Designing a minibinder for an N-acetyltransferase domain protein

The target is an N-acetyltransferase domain-containing protein from Alphaproteobacteria.

Target sequence: MAQGWSPNTTRDVSAEELARLRADPAAFLRAVLHPPPTITMADGSEVPRLPGCVLWMWDGAFCGAINLRHQFGTEALPPHVSGHVGYAVVPWKRRRGYATRALALMLPVAARAGLARVELTCDADNDASRRVIEANGGVRQPGLRDAEGHPKLAFWVPTGRPDA

Starting binder: QLLDKEGPLIKLFPKPVNSDDGDSQRYLIEVIPEKGGKVEIEKVLISRKEIVELIENFLIARIRSGDDSFPLTFFSDDSDDD

Predicted starting complex, target first:
Amino acid sequence: MAQGWSPNTTRDVSAEELARLRADPAAFLRAVLHPPPTITMADGSEVPRLPGCVLWMWDGAFCGAINLRHQFGTEALPPHVSGHVGYAVVPWKRRRGYATRALALMLPVAARAGLARVELTCDADNDASRRVIEANGGVRQPGLRDAEGHPKLAFWVPTGRPDA
Amino acid sequence: QLLDKEGPLIKLFPKPVNSDDGDSQRYLIEVIPEKGGKVEIEKVLISRKEIVELIENFLIARIRSGDDSFPLTFFSDDSDDD
Repeated sequence: MAQGWSPNTTRDVSAEELARLRADPAAFLRAVLHPPPTITMADGSEVPRLPGCVLWMWDGAFCGAINLRHQFGTEALPPHVSGHVGYAVVPWKRRRGYATRALALMLPVAARAGLARVELTCDADNDASRRVIEANGGVRQPGLRDAEGHPKLAFWVPTGRPDA
Repeated sequence: QLLDKEGPLIKLFPKPVNSDDGDSQRYLIEVIPEKGGKVEIEKVLISRKEIVELIENFLIARIRSGDDSFPLTFFSDDSDDD
């Protein structure tokens, strides 16, 4: 959950992006079609952008997003990446089954990317996320701790792809 | 209209499909229907106005929620695969 951000930072970035989009939509769209190959971490370091995708949950308005990140040919992930799949639902769209359905739809996408299973993590007290993961066949792994020592749950979720 | 659809997952890879002049530019996005056990991507042609409305809706939601869990990565596909 904690990824070195704050709500004010997120709002400032989004407000800046919205202003750029409104000022010159064509330029904004051209720029975002060619994203940089690296991501700048909170400590200023740069890491490669991983293969993957983002899907928006949509019911007539934006409901949330689910993303897949992976490395071709392996289940391994860089140390700063906590699992293959992450998702969030905006507060006013929660408790409608969207995350559970989105994860179910992402599993075949991950299978096509070559993954027999995907790792998801959540905070130990995040019962909603735990239920979403378990509803999709998640299998508990040994417990983890985040960088601050807080307990996290880790799960493997099968994608339907054979292990071969 | 796409903005009124209930329940699909939207994979936004807005590729221009016409190299025309300015405001007539169209974009191809991908929608994954909820139905069945198969994942079949539907391609939907939308206008620049429509994709701007989608992105505005997303950015306003991020401002409202204050949550950075929603990356703007539909623009971060570095591969030139399909």

All structures and effects described here are model predictions, and none has been tested by experiment.

What happens when the starting binder receives P8A, I10L, K15E and S79A?

The mutant is predicted to bind better. In the binder's first strand, Ala8 and Leu10 keep their backbone hydrogen bonds to the target's Trp58 and Trp56. As the pose shifts, two loop positions join the interface: Glu15 forms a salt bridge with target Arg30, while Ala79 rests against target Tyr87 and bonds through its backbone to target Asn126 and Ser129. These additions may explain the gain, and all four mutations are kept.

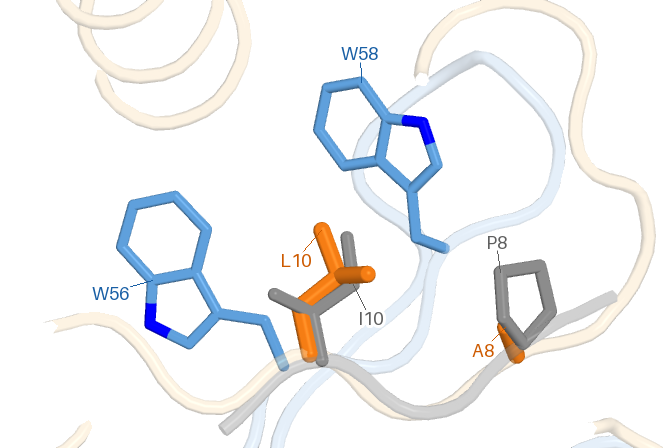
I10L and P8A beside target Trp56 and Trp58, with old side chains gray, new ones orange and target residues blue. Only one of the repeated predictions is pictured each time, with dashes for its possible hydrogen bonds; the text goes by what most predictions agree on, which may be fewer bonds.

How do I41L, E56Q, A61L and A79I affect this new design?

They are predicted to weaken binding greatly and are dropped. On the binder's helix, neutral Gln56 loses the salt bridge to target Arg22, and the larger Leu61 trades target Trp92 for Gly64 and Ala88. The binder moves, and neither Ile79 in its tail nor Leu41 in its third strand holds a lasting contact.

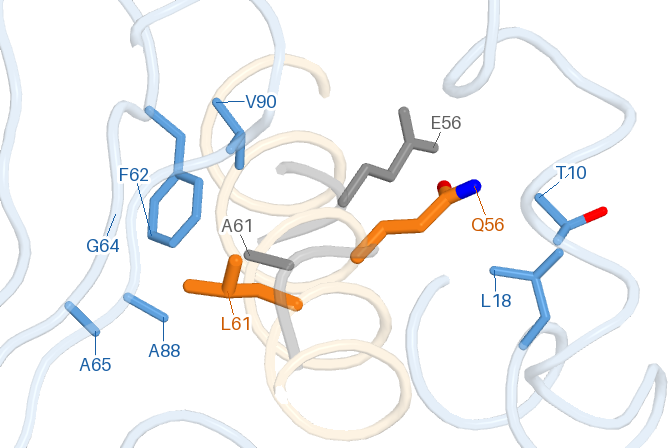
A61L and E56Q near target Leu18, Phe62 and Ala88, with the old binder overlaid on the new pose.

What about K5Y, A8R, L72G and F75H?

This set is predicted to be very harmful and is discarded. Binder Arg8 loses the backbone bond to target Trp58, which Tyr5 takes over, suggesting that the strand has slipped. In the tail, His75 bonds to target Lys152 in place of contacts with Ile39 and Arg69, and Gly72 sits free of the target.

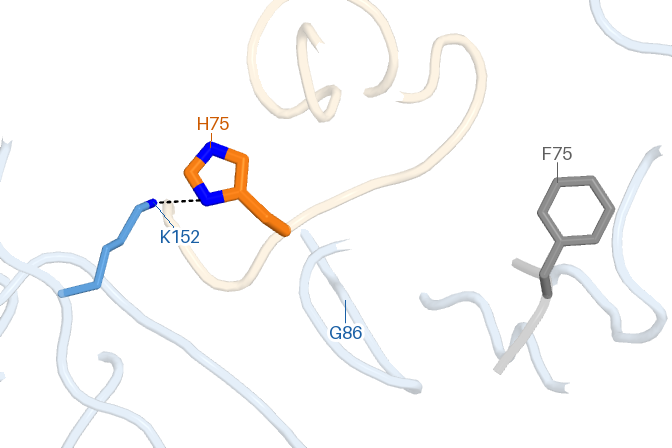
F75H near target Gly86 and Lys152, with the old binder overlaid on the new pose.

Do Y27N, I63M and F74M change the picture?

This mutant is expected to be a much weaker binder, so it is set aside. Binder Phe74 lay against target Ala65, Ile66 and their neighbors and made backbone bonds there, whereas flexible Met74 only grazes target Val54. Binder Met63 finds new contacts from the helix, but Asn27 has none and the Glu15 salt bridge disappears.

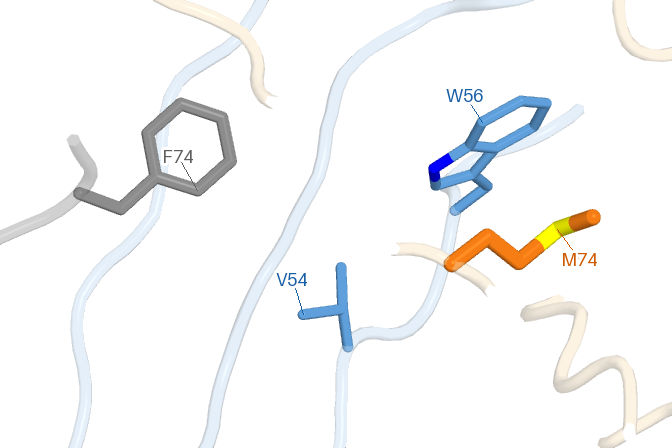
F74M near target Val54 and Trp56, with the old binder overlaid on the new pose.

What follows from I51K, D67E and P71N?

They are predicted to destabilize the complex severely and are not kept. No reliable pose emerges, so contacts cannot explain why. The binder's loop residues Asp67 and Pro71 had little or no contact, but its helical Ile51 lay against target Leu29, a nonpolar spot that may suit lysine poorly.

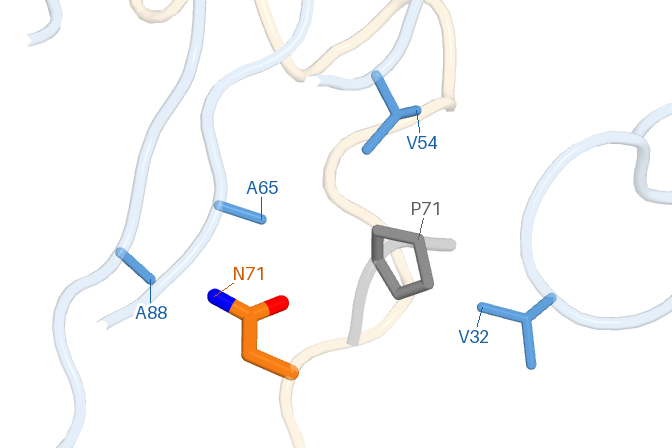
P71N near target Val32, Val54 and Ala65, with the mutant placed on the earlier design's pose.

How does the binder respond to L54K, I63L and D80S?

It is predicted to bind far worse, and the mutations are dropped. On the helix, Lys54 still meets target Trp58, and Leu63 moves from target Val13 to Ser14 and Ala15. Uncharged Ser80 gives up the tail's salt bridge to target Arg94, and the shifted binder also loses its bridge to target Arg30; both losses may contribute.

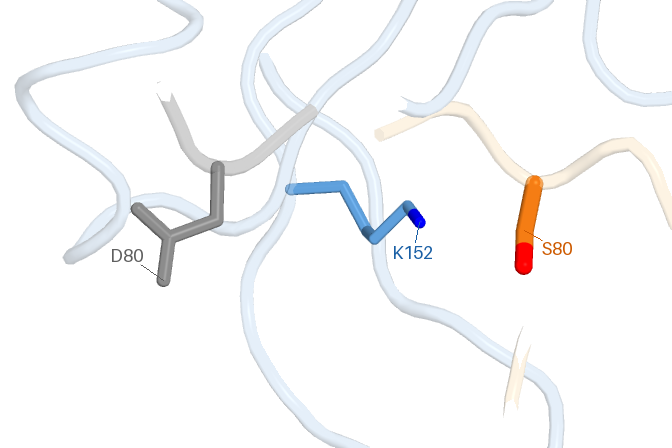
D80S near target Lys152, with the old binder overlaid on the new pose.

What do E15Q, L54I, R64M and D81F do together?

They are predicted to weaken binding sharply and are left behind. Binder Gln15 lacks the charge to pair with target Arg30, and Met64 loses the contact arginine made with target Trp92. The binder's Ile54 and Phe81 gain nonpolar contacts, the latter with target Cys53 and Val109, but apparently not enough to compensate.

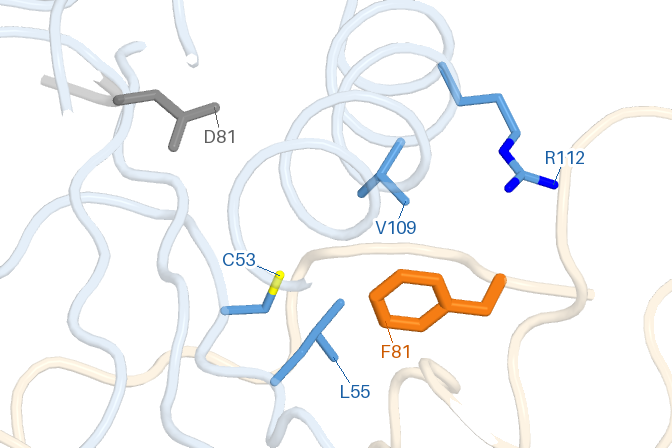
D81F near target Cys53 and Val109, with the old binder overlaid on the new pose.

And A61Y, F70I and F74N?

These are predicted to be harmful and are not retained. Binder Tyr61 keeps target Phe62 but exchanges Trp92 for Val90. In the tail, Ile70 leaves the target's Phe62, Ala88 and Val90 for Val32, and polar Asn74 holds none of phenylalanine's contacts. Removing two aromatic rings may loosen the tail.

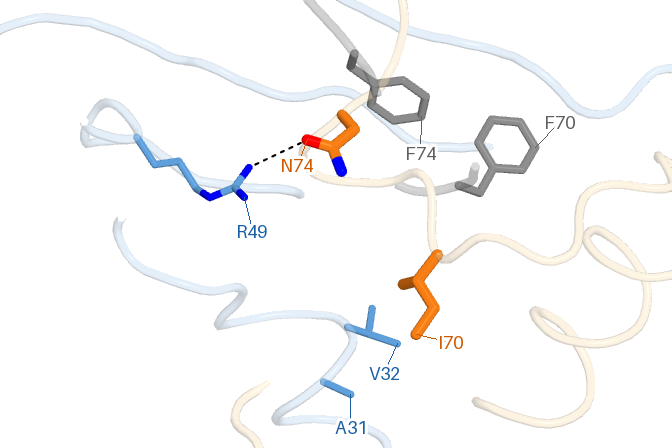
F74N and F70I near target Ala31, Val32 and Arg49, with the old binder overlaid on the new pose.

Where do K11R, I55A and D78Y lead?

They are predicted to strengthen binding, and this mutant becomes the best design so far. Binder Arg11 still lies against target Leu55, and the smaller Ala55 retains target Leu21, Phe28 and Leu29. In the binder's loops, Tyr78 gains target Ala88 and Pro14 adds target Ala26 and Leu33. The extra packing may help, though no single mutation can be credited.

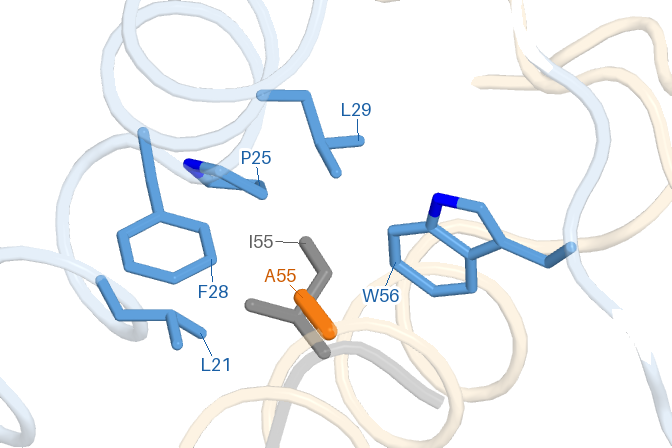
I55A among target Leu21, Phe28 and Leu29.

What is the effect of adding A8M, L9P and S76K?

The mutant is predicted to bind much worse and is discarded. Binder Leu9 nestled among target Leu55, Met57, Ile66, Ala102 and Leu105; Pro9 merely brushes Leu55. The binder's Met8 and Leu10 both lose their backbone bonds, plausibly because proline distorts the strand. Its Lys76, like the earlier serine, makes only glancing contact.

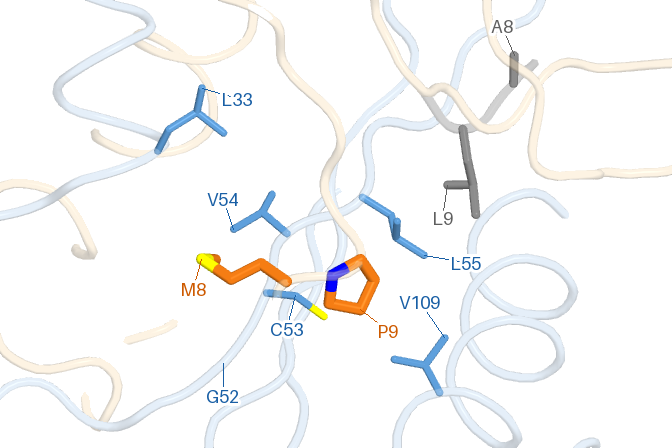
L9P and A8M near target Val54 and Leu55, with the old binder overlaid on the new pose.

How do L9V, R11V and F75W fare?

They are predicted to destabilize the complex greatly and are dropped. The binder's shorter Val9 reaches only target Leu55 and Leu105, suggesting that it underfills the hydrophobic patch. Binder Val11 keeps target Leu55, while Trp75 moves from target Asn67 to Arg49 as the pose changes.

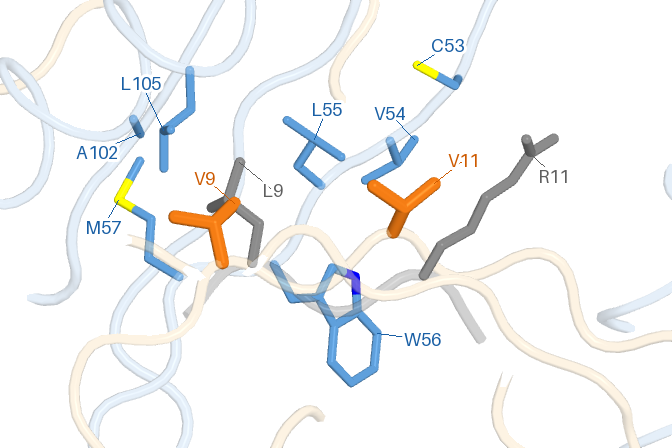
L9V and R11V near target Leu55, Met57 and Leu105.

What comes of A55Q, E56H, A61Y and D77E?

The mutant is expected to be a far weaker binder and is not kept. Its placement is too uncertain to read contacts from. Possibly the binder's polar Gln55 suits target Leu21, Phe28 and Leu29 poorly, and His56 cannot replace the acid facing target Arg22. Binder Tyr61 adds bulk, while Glu77 retains a negative charge that lay near target Asp123.

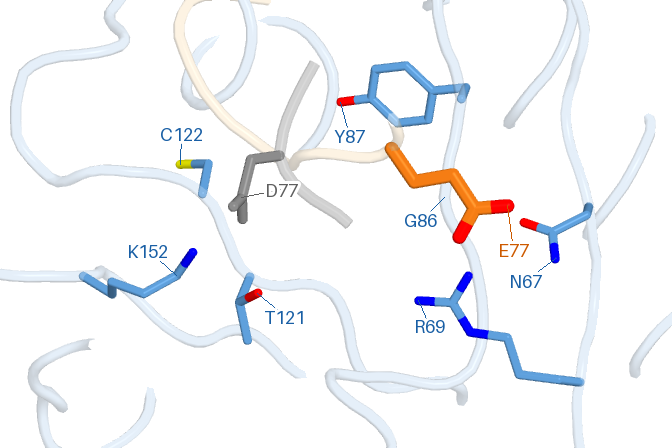
D77E near target Arg69, Tyr87 and Thr121, with the mutant placed on the earlier design's pose.

What if the mutations are L2F, P33F and F70L?

They are predicted to be helpful, and all three are carried forward. Their own contacts do not explain it: binder Phe2 stays off the target, Phe33 only skims target Leu105, and Leu70 touches more lightly than phenylalanine did. The benefit may be indirect, since binder Pro71 now settles against target Val32, Val54 and Trp56, although a salt bridge to target Arg101 is lost.

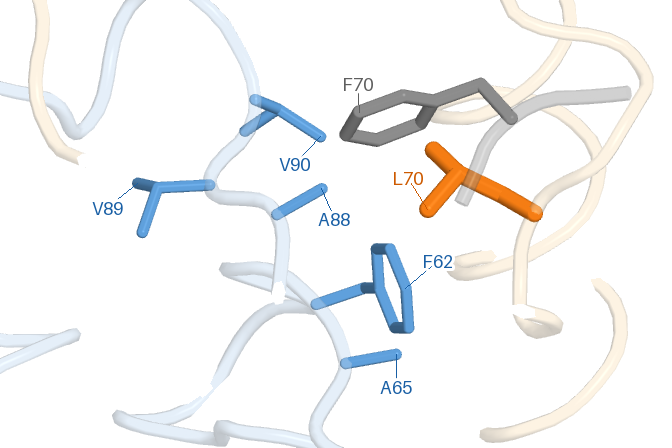
F70L near target Phe62, Ala88 and Val90.

How do I63E, F75M and D77K compare with the best design so far?

They are predicted to be harmless but bring no clear gain, so they are not adopted. Binder Glu63 keeps contact with target Val13 despite the like charge of target Glu17 nearby. Tail positions 75 and 77 touch only lightly before and after, which may explain the tolerance.

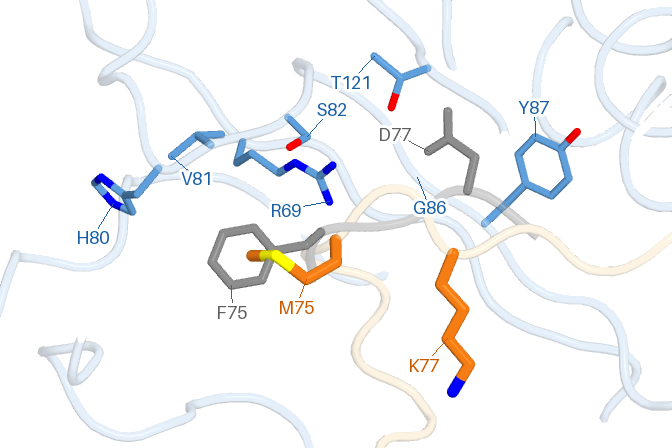
D77K and F75M near target Arg69, Ser82 and Tyr87.

What changes with A8Y, L72E and D82W?

The mutant is predicted to bind about equally well, and the best design so far stands. Binder Tyr8 keeps the backbone bond to target Trp58 and adds packing against it. In the tail, Glu72 loses most of leucine's contact with target Pro35 and Val54, and Trp82 finds no steady partner. Gains and losses may cancel.

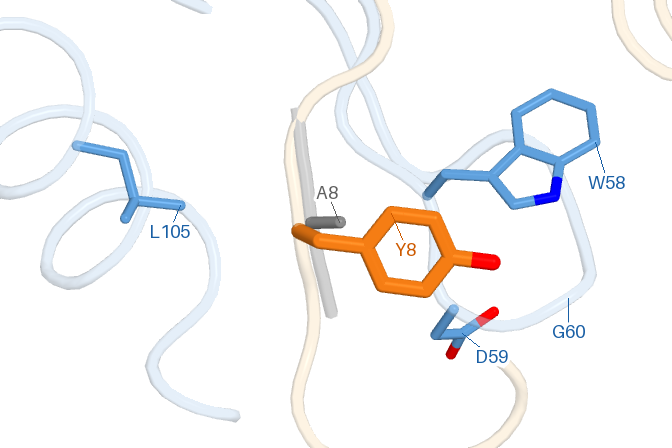
A8Y near target Trp58, Asp59 and Gly60.

Which design is best overall?

It carries L2F, P8A, I10L, K11R, K15E, P33F, I55A, F70L, D78Y and S79A. It is predicted to bind far better than the starting binder, with a confidently modelled interface.

Final sequence: QFLDKEGALLRLFPEPVNSDDGDSQRYLIEVIFEKGGKVEIEKVLISRKEIVELAENFLIARIRSGDDSLPLTFFSDYADDD

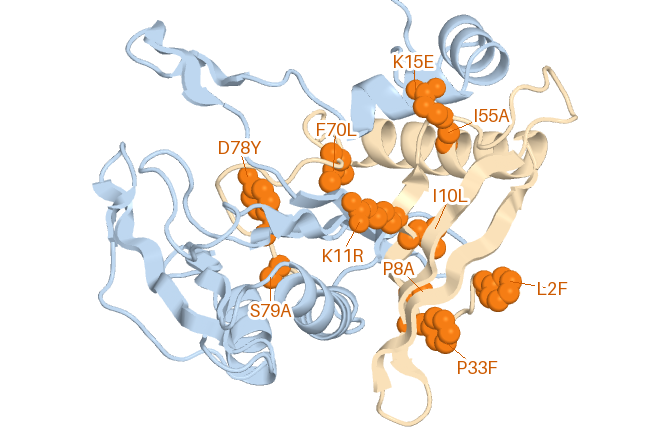
The final complex, with the target pale blue, the binder pale orange and side chains that differ from the start as orange spheres.

What does this target want from a binder?

The predictions favor a strand whose positions 8 and 10 pair through the backbone with target Trp58 and Trp56, with leucine at 9 filling the adjoining hydrophobic patch. Position 8 accepts alanine or tyrosine. They also favor a nonpolar helix face, with binder Ile51, Leu54, Phe58 and Leu59 alongside small alanines at 55 and 61, and binder Arg64 against target Trp92. Acids at binder positions 15 and 56 suit target Arg30 and Arg22. The tail adds packing and backbone bonds from Pro71 to Phe74, while its lightly touching positions tolerate some change.

Because mutations came in groups, the cautions are inferences: avoid proline or valine at binder position 9, polar residues at 51, 55 or 74, bulk at 61, and removal of the charge at 15 or 56.